Mutations in a minibinder against the copper chaperone PCu(A)C

The target is the copper chaperone PCu(A)C from Thermanaerothrix.

Target sequence: MLTSSSSHDSHSMNPQAESTETTSTAVYMVIRNLGRTPDRLVEVSTDMAAKSEIHQTVRSGDMMQMQPISALEIPPQGEVRLEPGGYHIMLMGLRQSLRVGDSLILTLNFEKSGRVEVKVTVRQP

Starting binder sequence: QKSYRLYFVFLDKNGKIRKIPVPKYPFAGLKSEYVKDNIIVEKVDLYVFPDMLKGSPVFLKLEEQ

The two are predicted to dock like this:
Amino acid sequence: MLTSSSSHDSHSMNPQAESTETTSTAVYMVIRNLGRTPDRLVEVSTDMAAKSEIHQTVRSGDMMQMQPISALEIPPQGEVRLEPGGYHIMLMGLRQSLRVGDSLILTLNFEKSGRVEVKVTVRQP
Amino acid sequence: QKSYRLYFVFLDKNGKIRKIPVPKYPFAGLKSEYVKDNIIVEKVDLYVFPDMLKGSPVFLKLEEQ
């Protein structure tokens, strides 16, 4: 009855657990600066991801490579759109799966304006 | 007349190169707004990549249709 108690060792060729690949997500937004001097987004974090990076997209012909950047300048009296093909925030190593309707708190650290917390809700694609 | 489409390009779990079209992200209708001093963060959207990926997309590609 309970003699075949463990079917959970399907990855037993290596004692290390290897089957858990983490999901990554991209976060998009519009950041506006109503001030008269530039500001910079210098850090992004969330307790829901192991790593958070600000990325830019660099175009060479018909290919675009994602590159991490240390800061994103928000021009005075202007805006930056984080959208596919441009800038985005990448959340890597999510601590749990995200489904439509789930949410997380993302902290944006602006060099001049300080930190702002935003609620990000997964919506249907 | 020529048009262009943007694709995520990635390696699937079997090591093959795959691509999927980038969905449009309509900023209209998103109601999120967060304000700090002179900074406004709005229209926050999250896209989860499909389960067929080993991770995030490797790069983006622009293709003529």

All structures are computer models, and every effect on binding is predicted from them rather than measured.

Mutant 1. I39Y replaces a binder strand residue that packs against target Ile31, Asn33, Asp39, Phe110 and Ser113. Predicted affinity decreases sharply, and the starting design remains the parent sequence. The mutant cannot be placed reliably on the target, so no contacts explain the loss, although an aromatic ring may fit poorly in the space isoleucine fills.

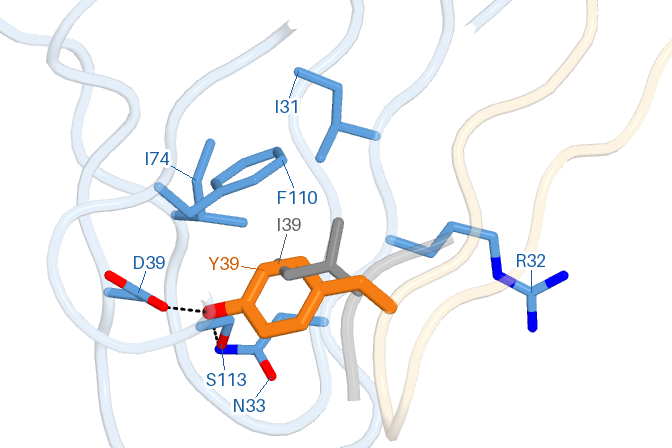
I39Y, with the old side chain in gray, the new one in orange and target residues, including Ile31, Asp39 and Phe110, in blue. The close-ups each come from a single predicted structure, whose polar contacts are dashed; the discussion ignores those that don't recur across predictions.

Mutant 2. I39W puts tryptophan in place of the same isoleucine, beside target Ile31 and Phe110. The mutation is predicted to be damaging and is not kept. Trp39 retains the old neighbors, reaches target Arg32 and Ile74 and hydrogen-bonds to Ser113, but binder Val41 loses contact with target Phe110. The large ring probably makes its extra contacts at the expense of adjacent packing.

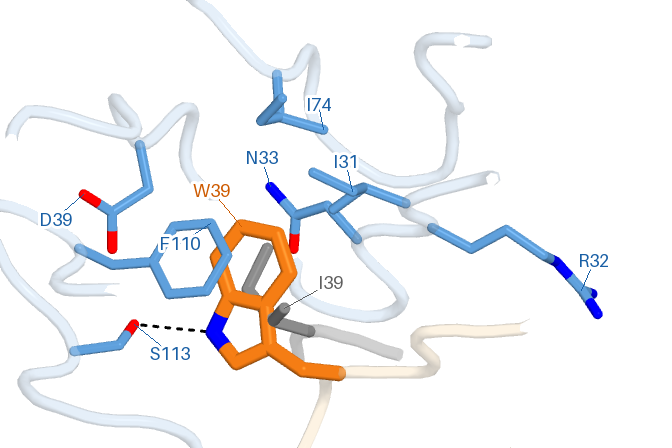
I39W among target Arg32, Ile74, Phe110 and Ser113.

Mutant 3. D37G removes a binder loop side chain that rests against target Ser113. Predicted affinity is essentially unchanged, and the parent sequence stays. Gly37 has no lasting contact with the target, which suggests that the aspartate's contact contributes little.

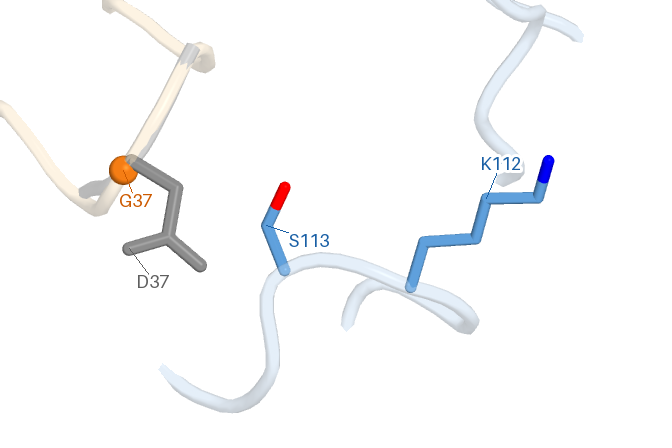
D37G beside target Lys112 and Ser113.

Mutant 4. N38Q is combined with I39Y. Binder Asn38, in a loop, touches target Leu34 and Gly35 and shares a backbone hydrogen bond with Leu34, while Ile39 occupies the site by target Phe110. Predicted affinity decreases, and neither mutation is retained. Gln38 reproduces the asparagine's contacts, and Tyr39 hydrogen-bonds to target Asp39 but leaves Ile31. As with tryptophan, binder Val41 separates from target Phe110, again suggesting crowding. The contacts do not show why the pair fares less badly than I39Y alone.

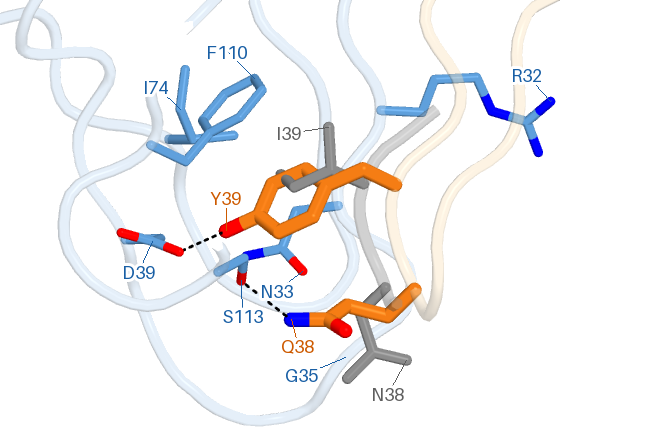
N38Q and I39Y with target Asn33, Gly35, Asp39 and Phe110.

Mutant 5. S56A takes the hydroxyl from a binder loop residue that only grazes target Ser24. The change is predicted to be tolerated, without a gain, and is not carried forward. Ala56 makes no consistent target contact, so the position appears peripheral.

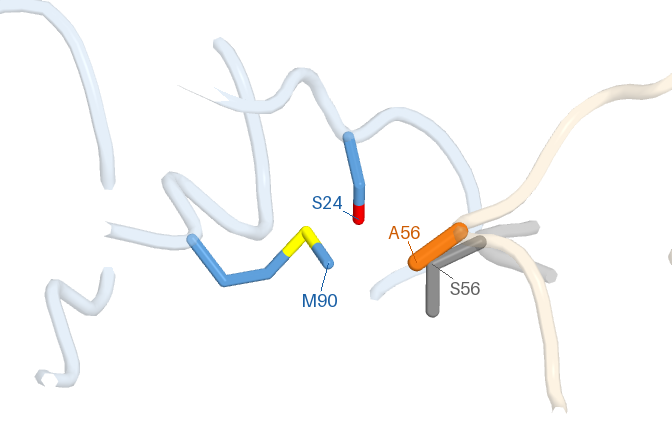
S56A near target Ser24 and Met90.

Mutant 6. I39E and V41F alter two residues on one binder strand. Both originally touch target Phe110, and Val41 also meets target Met29, Leu108 and Val118. The pair is predicted to be severely damaging and is dropped. No dependable bound arrangement emerges. A carboxylate near target Asp39 could be repelled, and phenylalanine could overfill a hydrophobic site, but the two effects cannot be separated.

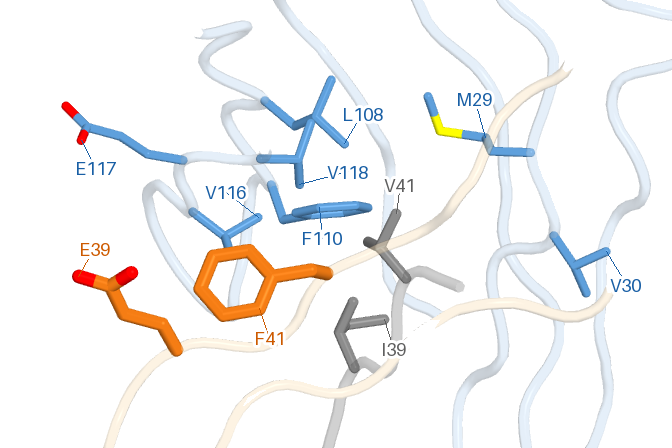
I39E and V41F overlaid on the parent's pose, with target Met29, Leu108, Phe110 and Val118.

Mutant 7. V44M and L62N change separate parts of the binder. Val44, in a loop, contacts target Met29 and Val120, while Leu62, in a strand, lies against target Met64 and pairs its backbone with Asp62. Predicted affinity holds about level, and the parent sequence is retained. Met44 adds target Val118 to its neighbors, whereas Asn62 disengages. Either both changes are mild, or added hydrophobic packing at one offsets a loss at the other.

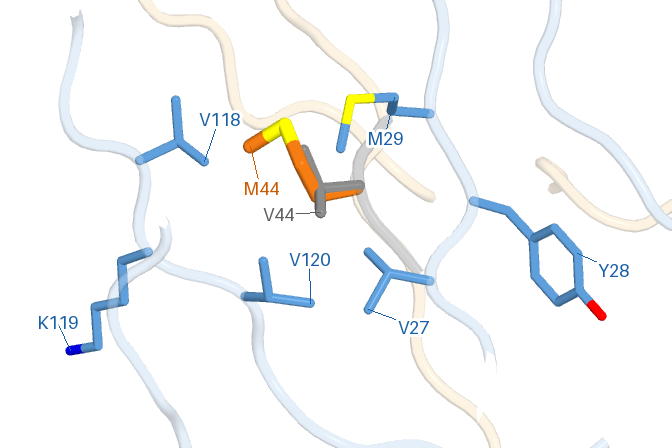
V44M with target Met29, Val118 and Val120.

Mutant 8. N38W and V48T replace the binder loop asparagine beside target Leu34 and Gly35 and a strand valine that touches target Thr25 and Val122. Predicted affinity increases, and this mutant becomes the parent sequence. Both new residues keep their predecessors' partners. Elsewhere, binder Phe8 meets target Tyr28, binder Ile20 meets target Pro125, and binder Tyr47 hydrogen-bonds to target Arg123, although the salt bridge from binder Glu42 to target Arg32 is lost. The gain may come from this wider adjustment and cannot be assigned to either mutation.

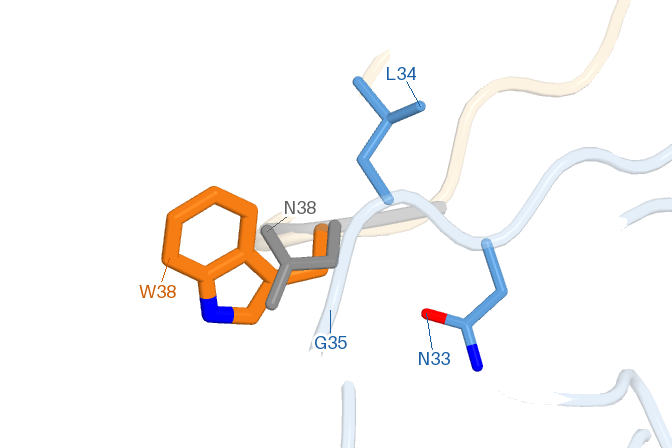
N38W beside target Asn33, Leu34 and Gly35.

Mutant 9. K36Q and K61W replace two binder strand lysines. Lys36 lies along target Val116 and hydrogen-bonds to the backbone of Arg115, while Lys61 contacts target Asp62 and Met63. A large decrease in predicted affinity follows, and both lysines stay. Gln36 bonds to the backbone of target Ser113 instead, and Trp61 keeps the same neighbors. The contacts just gained by binder Phe8, Ile20 and Tyr47 disappear, which may account for the loss.

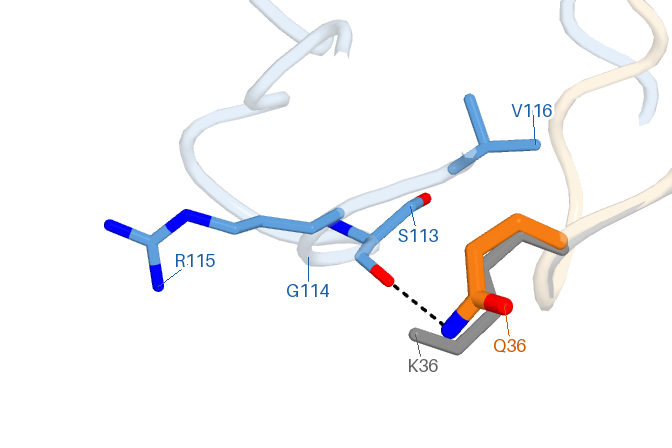
K36Q with target Ser113, Arg115 and Val116.

Mutant 10. K36E, on its own, reverses the charge of the binder lysine that bonds to the backbone of target Arg115. It is predicted to be highly damaging and is discarded. The modelled complex is too uncertain to yield contacts. Lysine can donate hydrogen bonds to backbone carbonyls and glutamate cannot, so the site probably favors a positively charged donor.

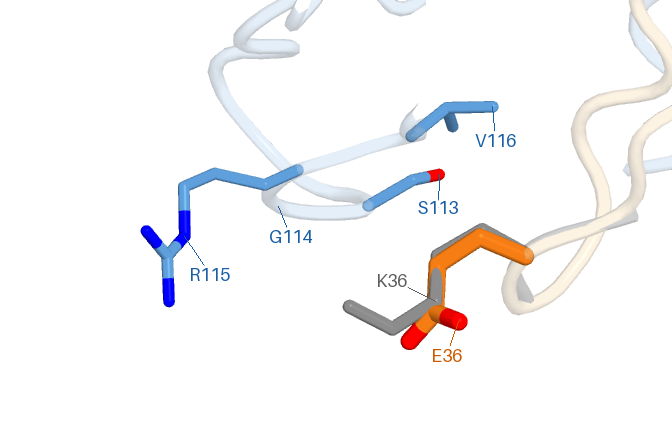
K36E beside target Ser113, Gly114, Arg115 and Val116.

Mutant 11. V44A and D45E change adjacent binder residues. Val44 now packs against target Met29, Val118 and Val120, and Asp45 pairs its backbone with target Tyr28 and forms a salt bridge with Arg123. Predicted affinity decreases, leaving the parent sequence in place. Glu45 preserves both interactions, but Ala44 no longer reaches target Val118, and binder Tyr47 loses its hydrogen bond to target Arg123. Thinner hydrophobic packing is a plausible cause, though the longer acid may contribute.

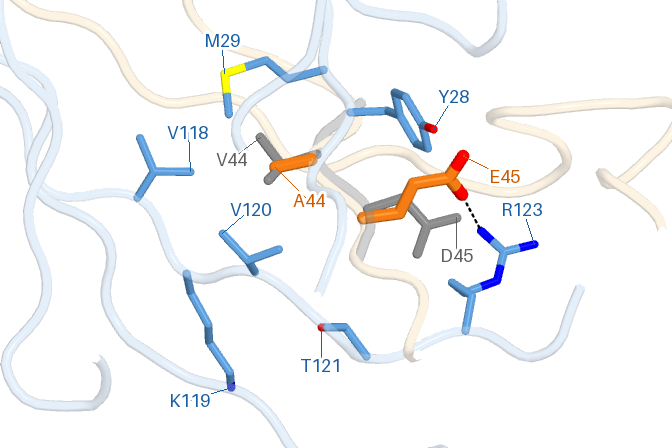
V44A and D45E with target Tyr28, Met29, Val118 and Arg123.

Mutant 12. V44A, at the same hydrophobic patch, is paired with F59Q, which replaces a binder strand phenylalanine lying against target Met63 and Gln65. Predicted affinity decreases steeply, and the pair is rejected. The binder has no well-defined position on the target. Removing nonpolar surface at two separate sites may be too costly, but neither mutation is tested alone.

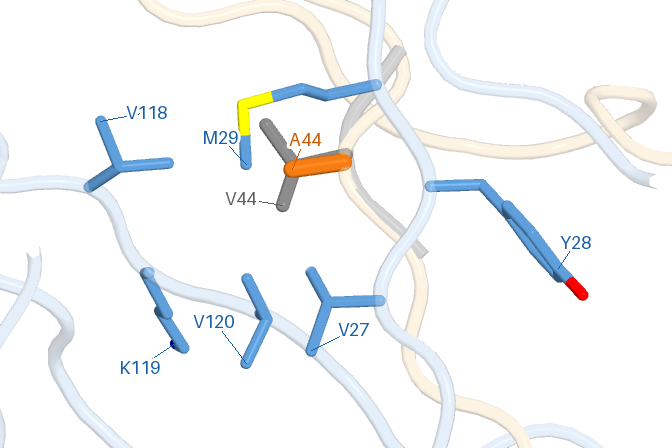
V44A facing target Met29, Val118 and Val120.

Mutant 13. F27Y and K36S affect a binder loop ring that contacts target Tyr28, Met29, Val30, Arg81 and Glu83, and the lysine at target Arg115 and Val116. The combination is predicted to be strongly damaging and is not adopted. Tyr27 hydrogen-bonds to the backbone of target Leu82 but packs only against Met29 and Val30. Ser36 merely brushes the target and seems too short to replace the lysine's hydrogen bond. Either loss could matter.

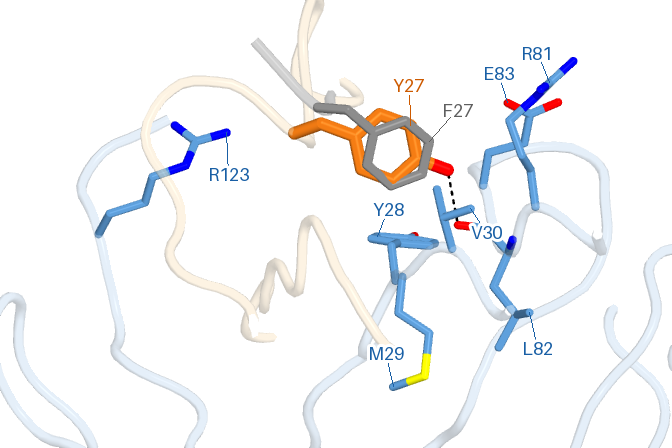
F27Y among target Met29, Val30, Arg81, Leu82 and Glu83.

Mutant 14. V44F enlarges the binder valine that sits on target Met29, Val118 and Val120. Predicted affinity decreases greatly, so valine stays. Phe44 touches the same residues, and the contacts alone do not explain the result. Since flexible methionine is tolerated in mutant 7, albeit in a different background, the rigid ring may be a poor match in shape.

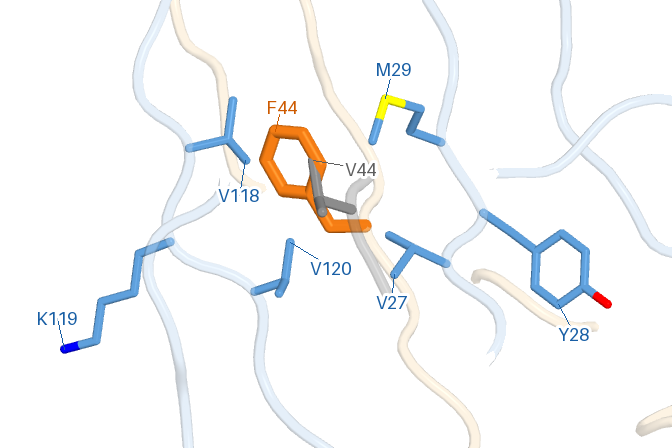
V44F with target Met29, Val118 and Val120.

Mutant 15. K43L and L46V replace a binder loop lysine touching target Val30 and a strand leucine set among target Thr25, Val27, Leu104, Val120 and Val122. The leucine also pairs its backbone with target Thr121 and Arg123. The mutations are predicted to be very damaging, and the parent sequence stands. Leu43 moves onto target Met29, Val118 and Val120, while Val46 loses target Leu104 and those backbone bonds. This suggests a local shift that disturbs strand pairing, with either mutation possibly responsible.

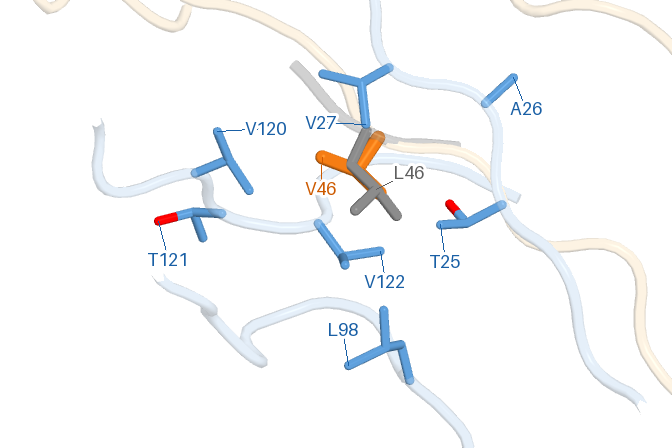
L46V among target Thr25, Val27, Val120 and Val122.

Mutant 16. L30Y and Y47L change two binder residues near target Arg123. Leu30, in a loop, hardly reaches it, whereas Tyr47, in a strand, hydrogen-bonds to it and packs against both it and target Tyr28. Predicted affinity decreases by a wide margin, and neither change is kept. Tyr30 now rests on the arginine, but Leu47 loses it, and binder Phe8 and Ile20 lose target Tyr28 and Pro125, respectively. The missing ring and hydroxyl at position 47 offer a likely, though unisolated, explanation.

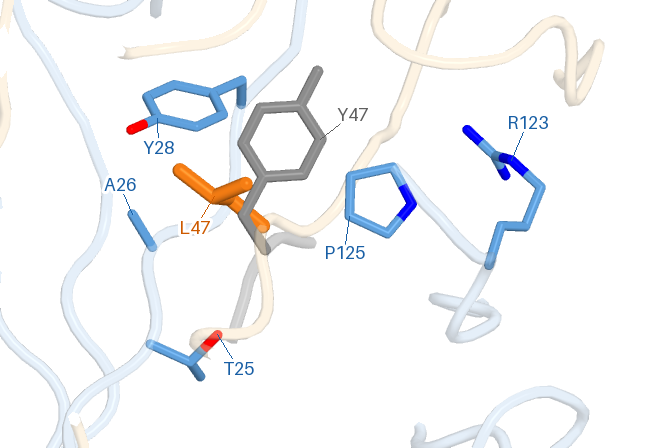
Y47L with target Tyr28, Arg123 and Pro125.

Mutant 17. Y25D puts an acid in place of a binder loop tyrosine in marginal contact with target Arg123. The mutation is predicted to be advantageous and joins the parent sequence. Asp25 has no persistent target contact, but binder Leu30, Lys36 and Tyr47 gain packing against target Arg123, Ser113 and Gln124, respectively. The benefit appears indirect, perhaps through a resettled loop or longer-range attraction to the arginine.

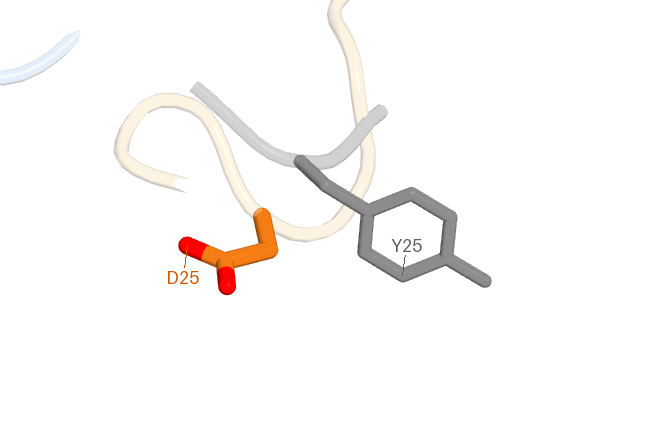
Y25D, with no target residue near enough to be drawn.

Mutant 18. W38N restores the binder's original asparagine beside target Leu34 and Gly35, and D45F replaces the aspartate that forms a salt bridge with target Arg123. Predicted affinity increases, and both mutations are carried forward. Asn38 makes the same contacts as tryptophan. Phe45 gives up the salt bridge, keeps the backbone bond to target Tyr28, and packs against Tyr28, Thr121 and Arg123. This broader packing may outweigh the lost charge pair, although D45F is not tested alone.

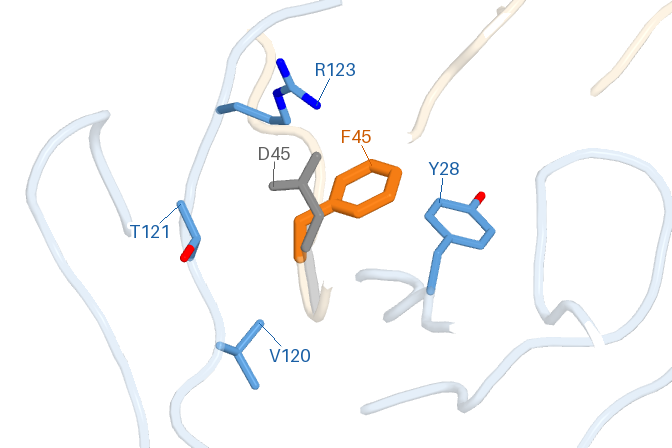
D45F with target Tyr28, Thr121 and Arg123.

Mutant 18 is the best design overall. It differs from the start by Y25D, D45F and V48T, its predicted affinity is much higher, and its interface is modelled with confidence.

Final binder sequence: QKSYRLYFVFLDKNGKIRKIPVPKDPFAGLKSEYVKDNIIVEKVFLYTFPDMLKGSPVFLKLEEQ

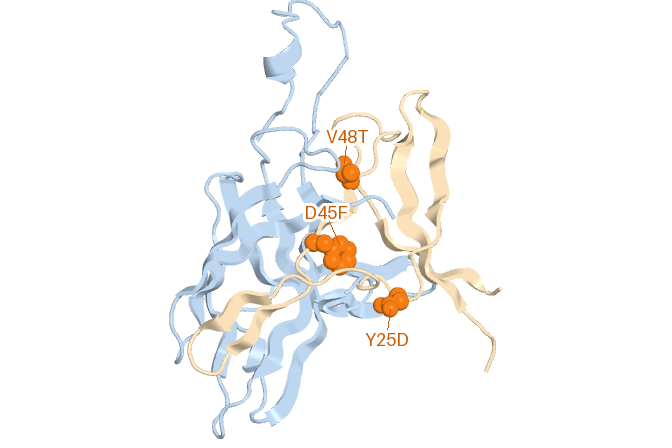
The whole final complex, with the target in pale blue, the binder in pale orange and side chains that differ from the start as orange spheres.

The predictions favor a binder that pairs its backbone extensively with the target. Binder Asn38, Ile40, Glu42 and Phe45 bond to target Leu34, Arg32, Val30 and Tyr28; binder Val44, Leu46 and Thr48 bond along target Thr121 to Arg123; and binder Leu60 and Leu62 pair with target Met64 and Asp62. The target's hydrophobic surface is best served by moderately sized aliphatic side chains, as in binder Ile39, Val41, Val44 and Leu46.

Around this core, the favored binder has aromatic rings at positions 27, 45 and 47 against target Tyr28, a phenylalanine at 59 against target Met63, and a lysine at 36 that bonds to the target backbone. It also carries aspartate at 25 and threonine at 48, whose hydroxyl reaches the backbone of target Leu98 in the final model. The evidence for positions 27, 41, 45 to 48 and 59 comes only from paired mutations. Binder positions 37 and 56 appear permissive, and position 38 keeps its backbone bond with each side chain tried.

The predictions argue against aromatic rings at binder positions 39 and 44 and an acid at 36 and, less directly, against shortening the side chains at 44 and 46. Extra contacts are a poor guide on their own, and a larger side chain seems worthwhile only where the neighboring packing can accommodate it.